Student: The target is an antitoxin Xre/MbcA/ParS-like toxin-binding domain-containing protein from Rhodoferax koreense: MFCDQPISRLARWIVDRKIVHLTWQSQVLVPGFQFLPQTACVRPVVQDLIGELGSIMDDWELTTWFALPNAWLGGRAPVDVLDCESHRVIQAARTAWFIARG
The starting minibinder has 79 residues: SKPNRPLLFYLLGEDEEGGLSVVVALIFEGGKRIQPFKTQNISSKSLTKVQEVLEEDLSVEEAKEKIEEILEEDEKENQ

Structure prediction before any mutation:
């Protein structure tokens, strides 16, 4: 699915804001945790999380949020539990959004 | 000040032969800083292995070591 033309598919997803990307030293970097390992499709929870947090976080802040320990996840980082506890990751994002608005 | 676990990034715009170019880097907690430790073209098979390592509950040092081994083996197989 993602095997032979990964660059063009990544560019399409960036344009459609289906994934986050970073600009670093004039290069475009795309965090890899956004994709399912076996199929290279975008993880559905990632699209949901961009919807929850994208209005209050830029792509760098989102990337950092995914990678940092999170109190609502028992000190685990969202990247570690994206697939197995996706509902909790979404709740953590909604909590962060509510606190930012509050 | 403390580094986070290593993350895999895809690097857009560098590849001429259909493989992915990737950067494996540390993101520092609280800052918007990337510290790369490996950049190379990578086959789809090796990319899957790197992604699997990044999903394990490993220390930063363990994850770096495993990822470096995967990338070195991929480089040997692809020259």
Where do they meet?

Tutor: The binder's first strand pairs with a target strand, with Leu8, Tyr10 and Leu12 making backbone hydrogen bonds to the target's Gly32, Val30 and Val28. Nearby, the binder's third strand rests against the target's Trp24 and Trp60. All structures and outcomes here, whether gains, losses or ties, are computed estimates, not measurements.

Student: Briefly, what does the binder mutation L12V do to binding?

Tutor: It has essentially no predicted effect, so the baseline stays. In the loop after the first strand, valine keeps the backbone bond and packs against the target's Val28 and Val30, but no longer reaches its Leu10. That contact seems dispensable.

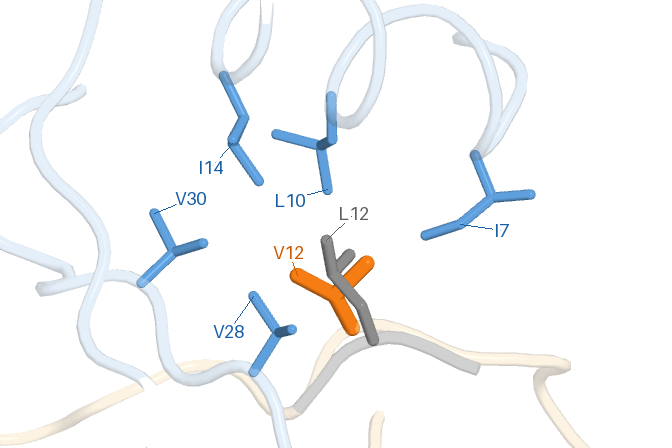
L12V beside the target's Leu10, Val28 and Val30, with the old side chain gray, the new one orange and target residues blue. In every panel, a dashed line is a polar contact in that particular model; only those that persist from model to model count as bonds in the text.

Student: Does L11I/I34L reduce affinity?

Tutor: No, predicted affinity increases, and this becomes the baseline. On the first strand, Ile11 keeps the target's Leu29 but gives up its Gln27. On the third, Leu34 retains both target tryptophans and also reaches the target's Leu22. Leucine may fit this hydrophobic patch better, though neither mutation is tested alone.

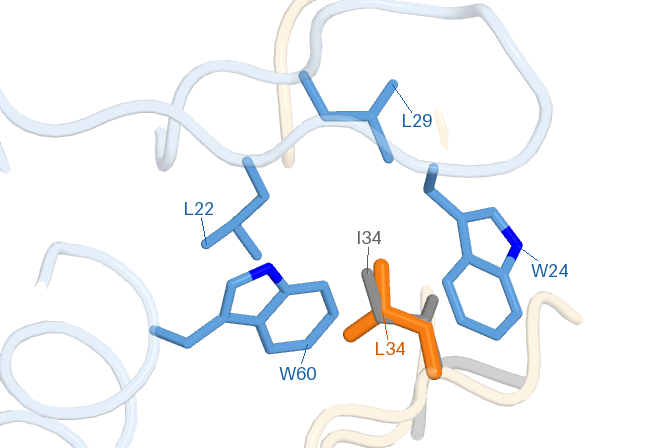
I34L with the target's Leu22, Trp24 and Trp60.

Student: How does Q51P compare with the baseline?

Tutor: It probably underperforms. The binder's Gln51 only grazes the target's Gly32 and Pro37, and proline makes no lasting contact. Since position 51 is in a helix, the likelier cost is proline disrupting the helical backbone.

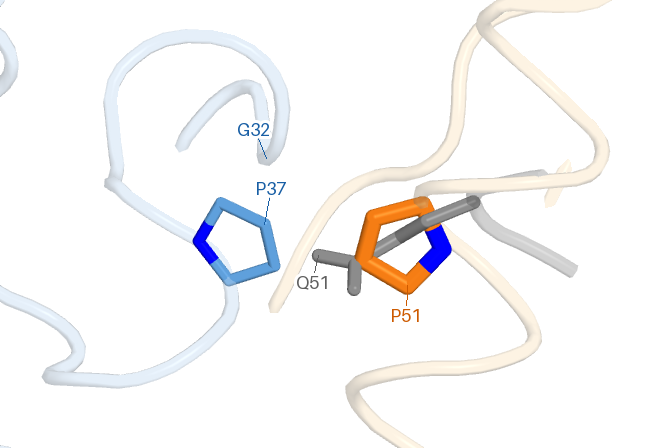
Q51P near the target's Gly32 and Pro37.

Student: Does S44M/T48I sacrifice binding strength?

Tutor: No, modelled strength is preserved, and the baseline stands. Both sit in the binder's first helix. Neither serine nor methionine at 44 holds a contact, while 48 goes from brushing the target's Gln38 to brushing its Pro37. The added hydrophobic surface finds little to cover.

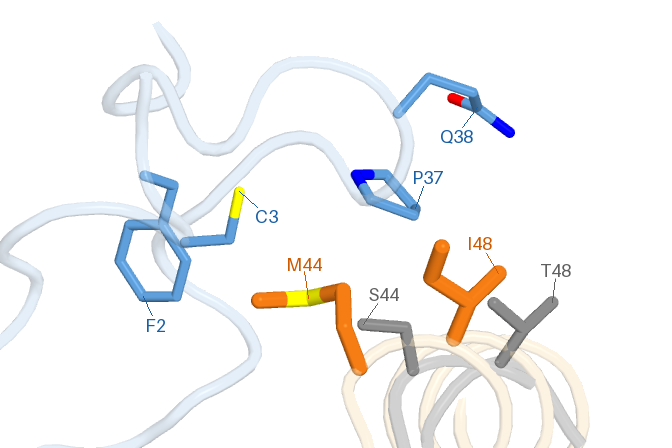
S44M/T48I with the target's Phe2, Pro37 and Gln38.

Student: What about L12Y/Q51P and binding?

Tutor: The pair is predicted to impair it. The binder's Leu12 packs against the target's Leu10 and Val28, and Gln51 skims the site, but the mutant cannot be placed reliably. Tyrosine may be too bulky, yet Q51P already hurts alone, so tyrosine's share is unclear.

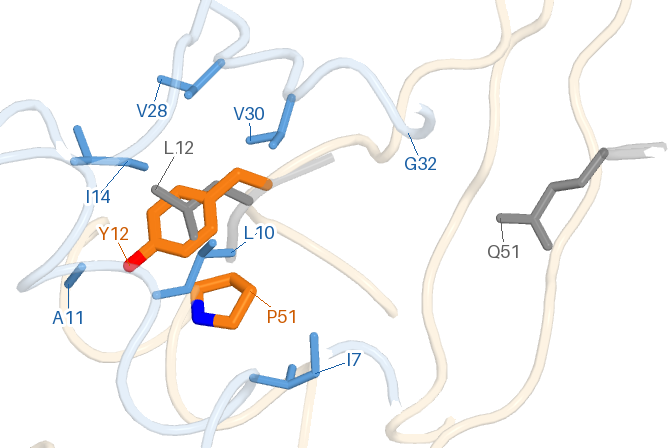
L12Y/Q51P with the target's Leu10, Val28, Val30 and Gly32.

Student: Does L20I/I27L lower affinity?

Tutor: No, computed affinity rises, and both carry forward. Along the binder's second strand, position 20 loses a faint touch on the target's Ile7, while 27 moves from the target's Thr63 to its Leu68, a more hydrophobic partner. The binder's Arg5 also gains a hydrogen bond to the target's Ala67 backbone. Either change might contribute.

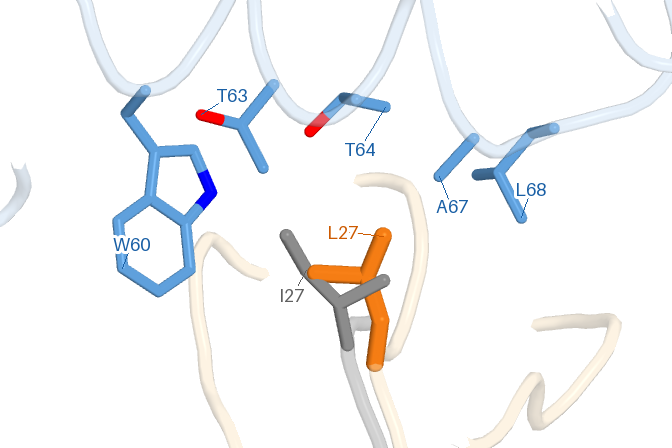
I27L with the target's Thr63, Ala67 and Leu68.

Student: Evaluate F9I/E29V against the baseline.

Tutor: It probably falls far short, and no dependable pose emerges. In the baseline, the binder's Phe9 lies against the target's Leu22, Leu29, Val30 and Pro31, and its loop residue Glu29 against the target's Leu68. Isoleucine may underfill the ring's space, but E29V could share the blame.

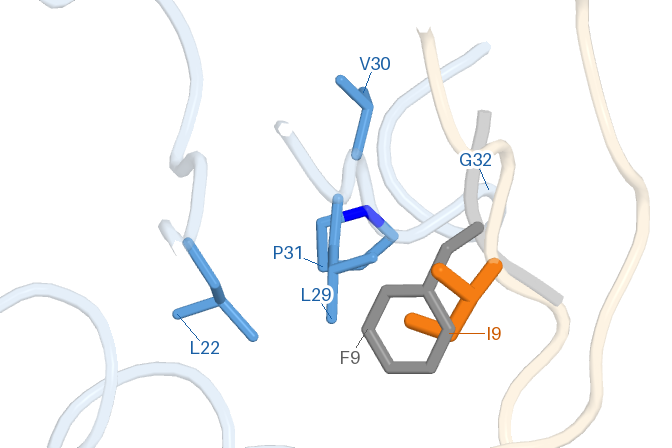
F9I among the target's Leu22, Leu29, Val30 and Pro31.

Student: Does Y10W/L27F cost binding strength?

Tutor: No, predicted strength holds about level, leaving the baseline unchanged. Trp10 keeps the bond to the target's Val30 and the contact with its Phe35, exchanging its Gly32 for Ile7. Phe27 leaves the target's Leu68 and spreads over its Trp60, Thr63, Thr64 and Ala67. Broader contact brings no net gain here.

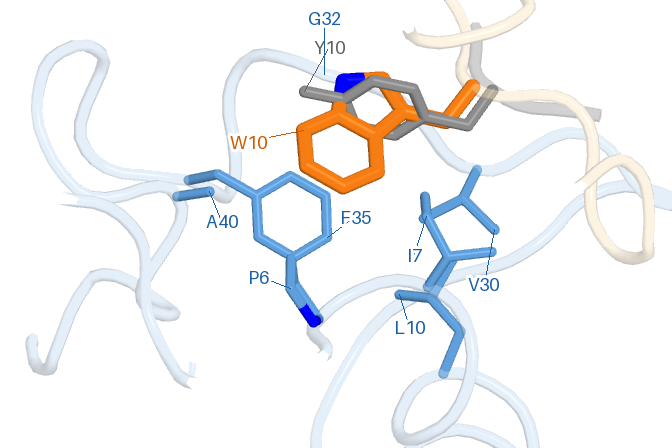
Y10W with the target's Ile7, Val30 and Phe35.

Student: In short, how does Y10I/Q51M affect binding?

Tutor: It improves predicted binding and becomes the baseline. Ile10 keeps the backbone bond but shifts from the target's Gly32 and Phe35 to its Ile7 and Leu10. Met51 packs against the target's Gly32 and Pro37, where glutamine made only slight contact. Both plausibly improve nonpolar packing, and their effects cannot be separated.

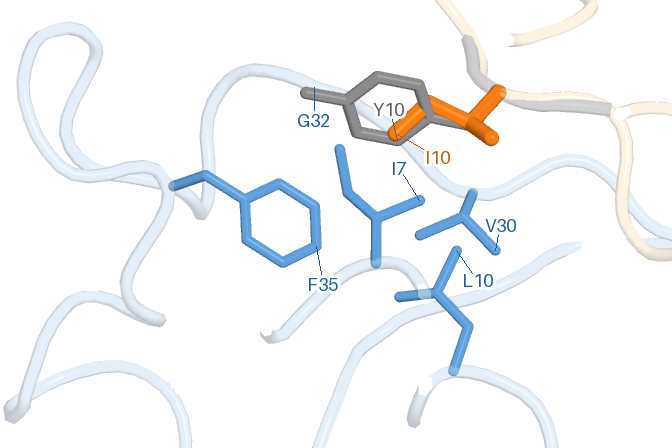
Y10I with the target's Ile7, Leu10 and Val30.

Student: Does L27R/E55R reduce affinity?

Tutor: Yes, predicted affinity drops sharply, and the pose becomes uncertain. In the baseline, the binder's Glu55, in the first helix, forms a salt bridge with the target's Arg43, which arginine would be expected to repel. Leu27 only skirts the target's Trp60 to Ala67 stretch, but a charge may also suit that largely nonpolar spot poorly.

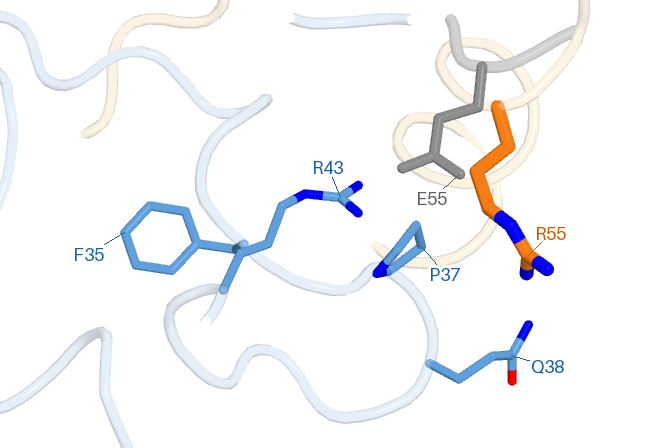
E55R, laid onto the earlier design's pose, near the target's Pro37 and Arg43.

Student: How does L34V/E55L measure up?

Tutor: It probably does far worse than the baseline, with no trustworthy pose. Valine is shorter than the leucine lying against the target's Trp24 and Trp60, and leucine at 55 cannot form the salt bridge with its Arg43. Either loss could matter.

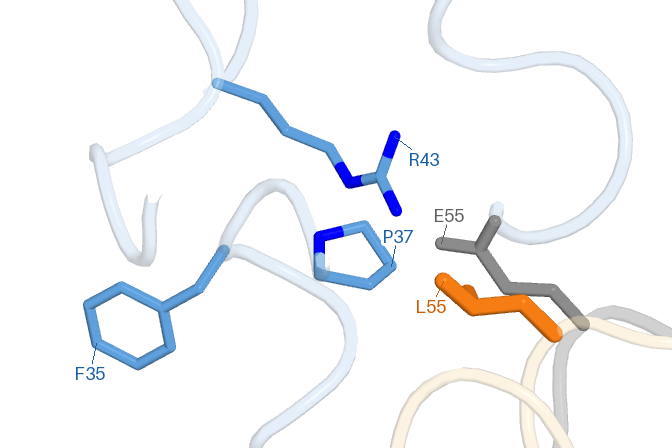
E55L, overlaid on the earlier design's pose, beside the target's Phe35, Pro37 and Arg43.

Student: Does I11S/T48I give up binding strength?

Tutor: Yes, a great deal in the model. Ile11 packs against the target's Leu29, whereas serine hardly reaches it. In this baseline, Thr48 also packs against the target's Pro37 and hydrogen-bonds to its backbone, while isoleucine only brushes it. T48I seemed tolerable earlier, but it had no such bond to lose then.

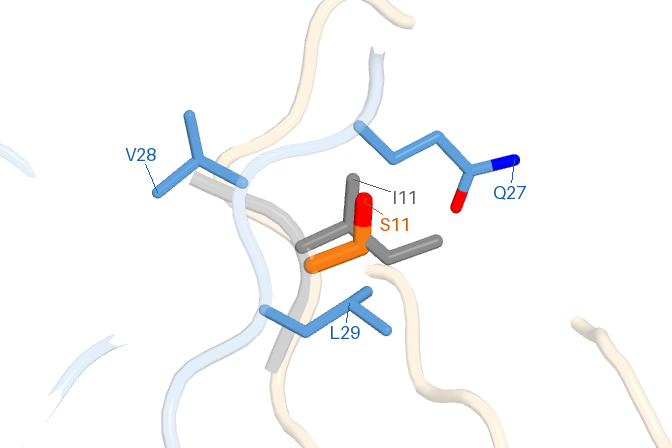
I11S opposite the target's Gln27, Val28 and Leu29.

Student: Briefly, what does I11N do to binding?

Tutor: It improves it in the prediction, giving a new baseline. Asparagine keeps the target's Leu29 and adds its Gln27, while the binder's Leu12 regains the target's Val30 and its Glu16 meets the target's Ile7. An amide plausibly suits the neighboring glutamine, with reach that serine lacks. This position need not be hydrophobic.

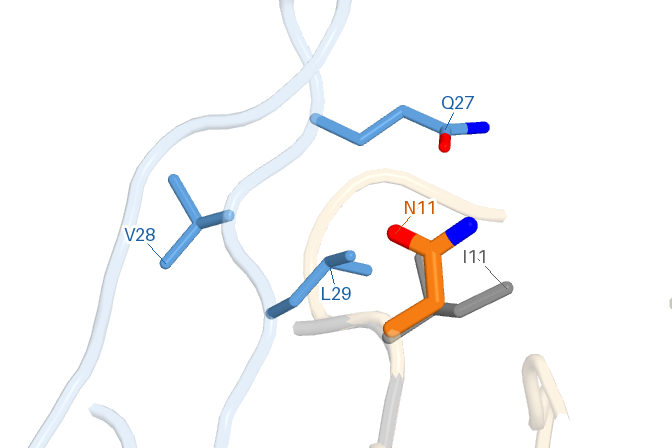
I11N alongside the target's Gln27, Val28 and Leu29.

Student: Does R33E/S44M weaken affinity?

Tutor: Yes, computed affinity decreases. On the third strand, Arg33 just grazes the target's Trp60, and glutamate grazes that and its Trp24. Met44 now packs against the target's Ile7 and Ala40, where serine held no contact, but the binder's Met51 loses the target's Phe35. The contacts do not clearly explain the decline.

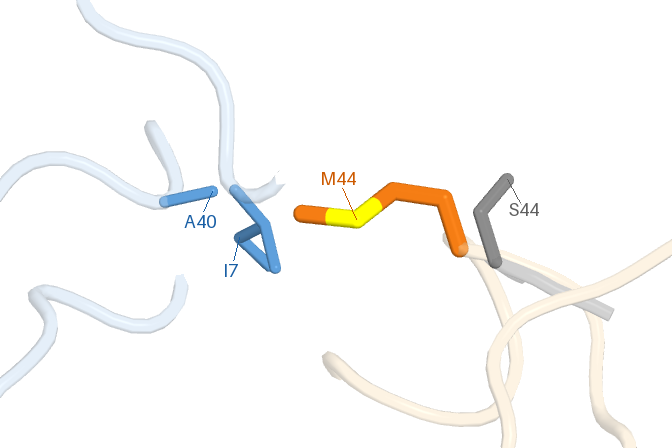
S44M with the target's Ile7 and Ala40.

Student: Evaluate R5F/F9W against the baseline.

Tutor: It probably underperforms badly, and its placement is unreliable. Phenylalanine cannot replace Arg5's salt bridge to the target's Asp80, or offer a side-chain hydrogen bond to its Ala67. Tryptophan may overcrowd Phe9's space beside the target's Leu22 and Pro31. Neither effect is isolated.

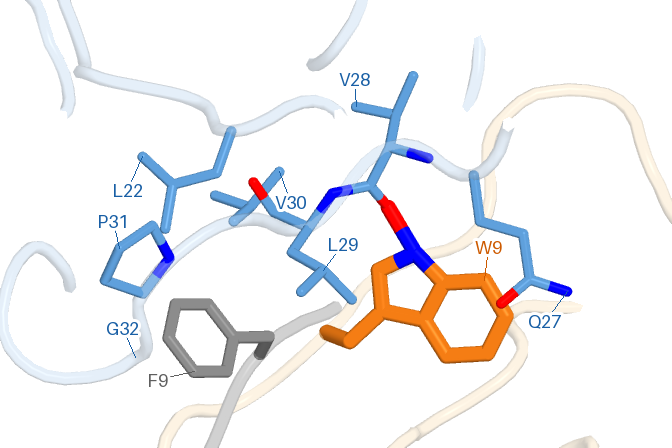
F9W among the target's Leu22, Leu29, Val30 and Pro31.

Student: Does P6L/R33E sacrifice binding strength?

Tutor: No, predicted strength improves, and both are kept. Position 6 makes no lasting contact either way, and 33 still only skims the target's Trp60. The binder's Leu27 shifts from the target's Leu68 to Trp60. The contacts explain little. Removing proline may steady the first strand, but R33E appears in both a loss and a gain, so the credit is uncertain.

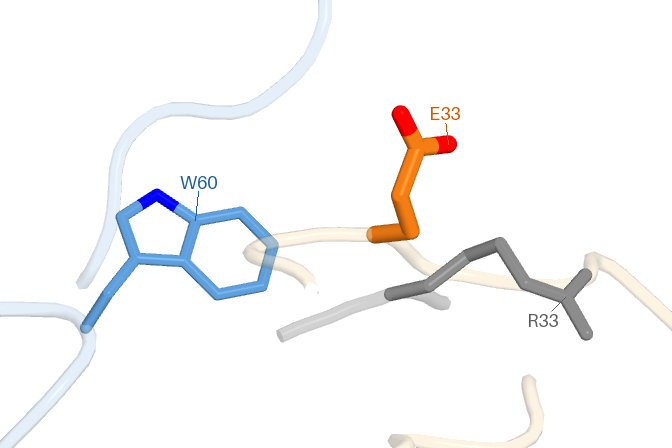
R33E next to the target's Trp60.

Student: Which design is best overall?

Tutor: That last one, predicted to be far better than the start, with a confidently modelled interface. It carries P6L/Y10I/L11N/L20I/I27L/R33E/I34L/Q51M, giving: SKPNRLLLFINLGEDEEGGISVVVALLFEGGKELQPFKTQNISSKSLTKVMEVLEEDLSVEEAKEKIEEILEEDEKENQ

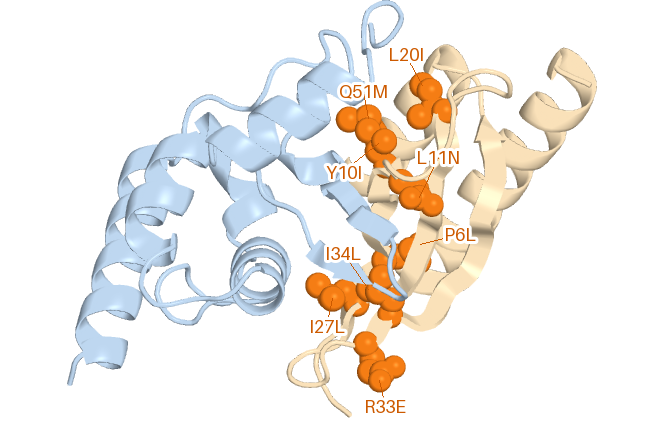
The whole final complex, with the target pale blue, the binder pale orange and side chains that differ from the start as orange spheres.

Student: What does this target want from a binder?

Tutor: The predictions favor a strand whose positions 8, 10 and 12 bond to the target's backbone. Along it, they favor phenylalanine at 9 against the target's Leu22 and Pro31, an aliphatic side chain such as isoleucine at 10, and leucine or valine at 12. At 11 they prefer asparagine, which in the final model hydrogen-bonds to the target's Gln27.

Around that strand, they favor leucine at 27 and 34 near the target's Trp60, and Thr48 and Met51 against its Pro37. The binder's Arg5, Lys32 and Glu55 pair with the target's Asp80, Asp58 and Arg43, although Lys32 is never varied.

They disfavor proline at helical position 51. Resizing Phe9, shrinking 11 or 34, and removing the charge partners at 5 or 55 also look risky, though each of those warnings comes from paired mutations.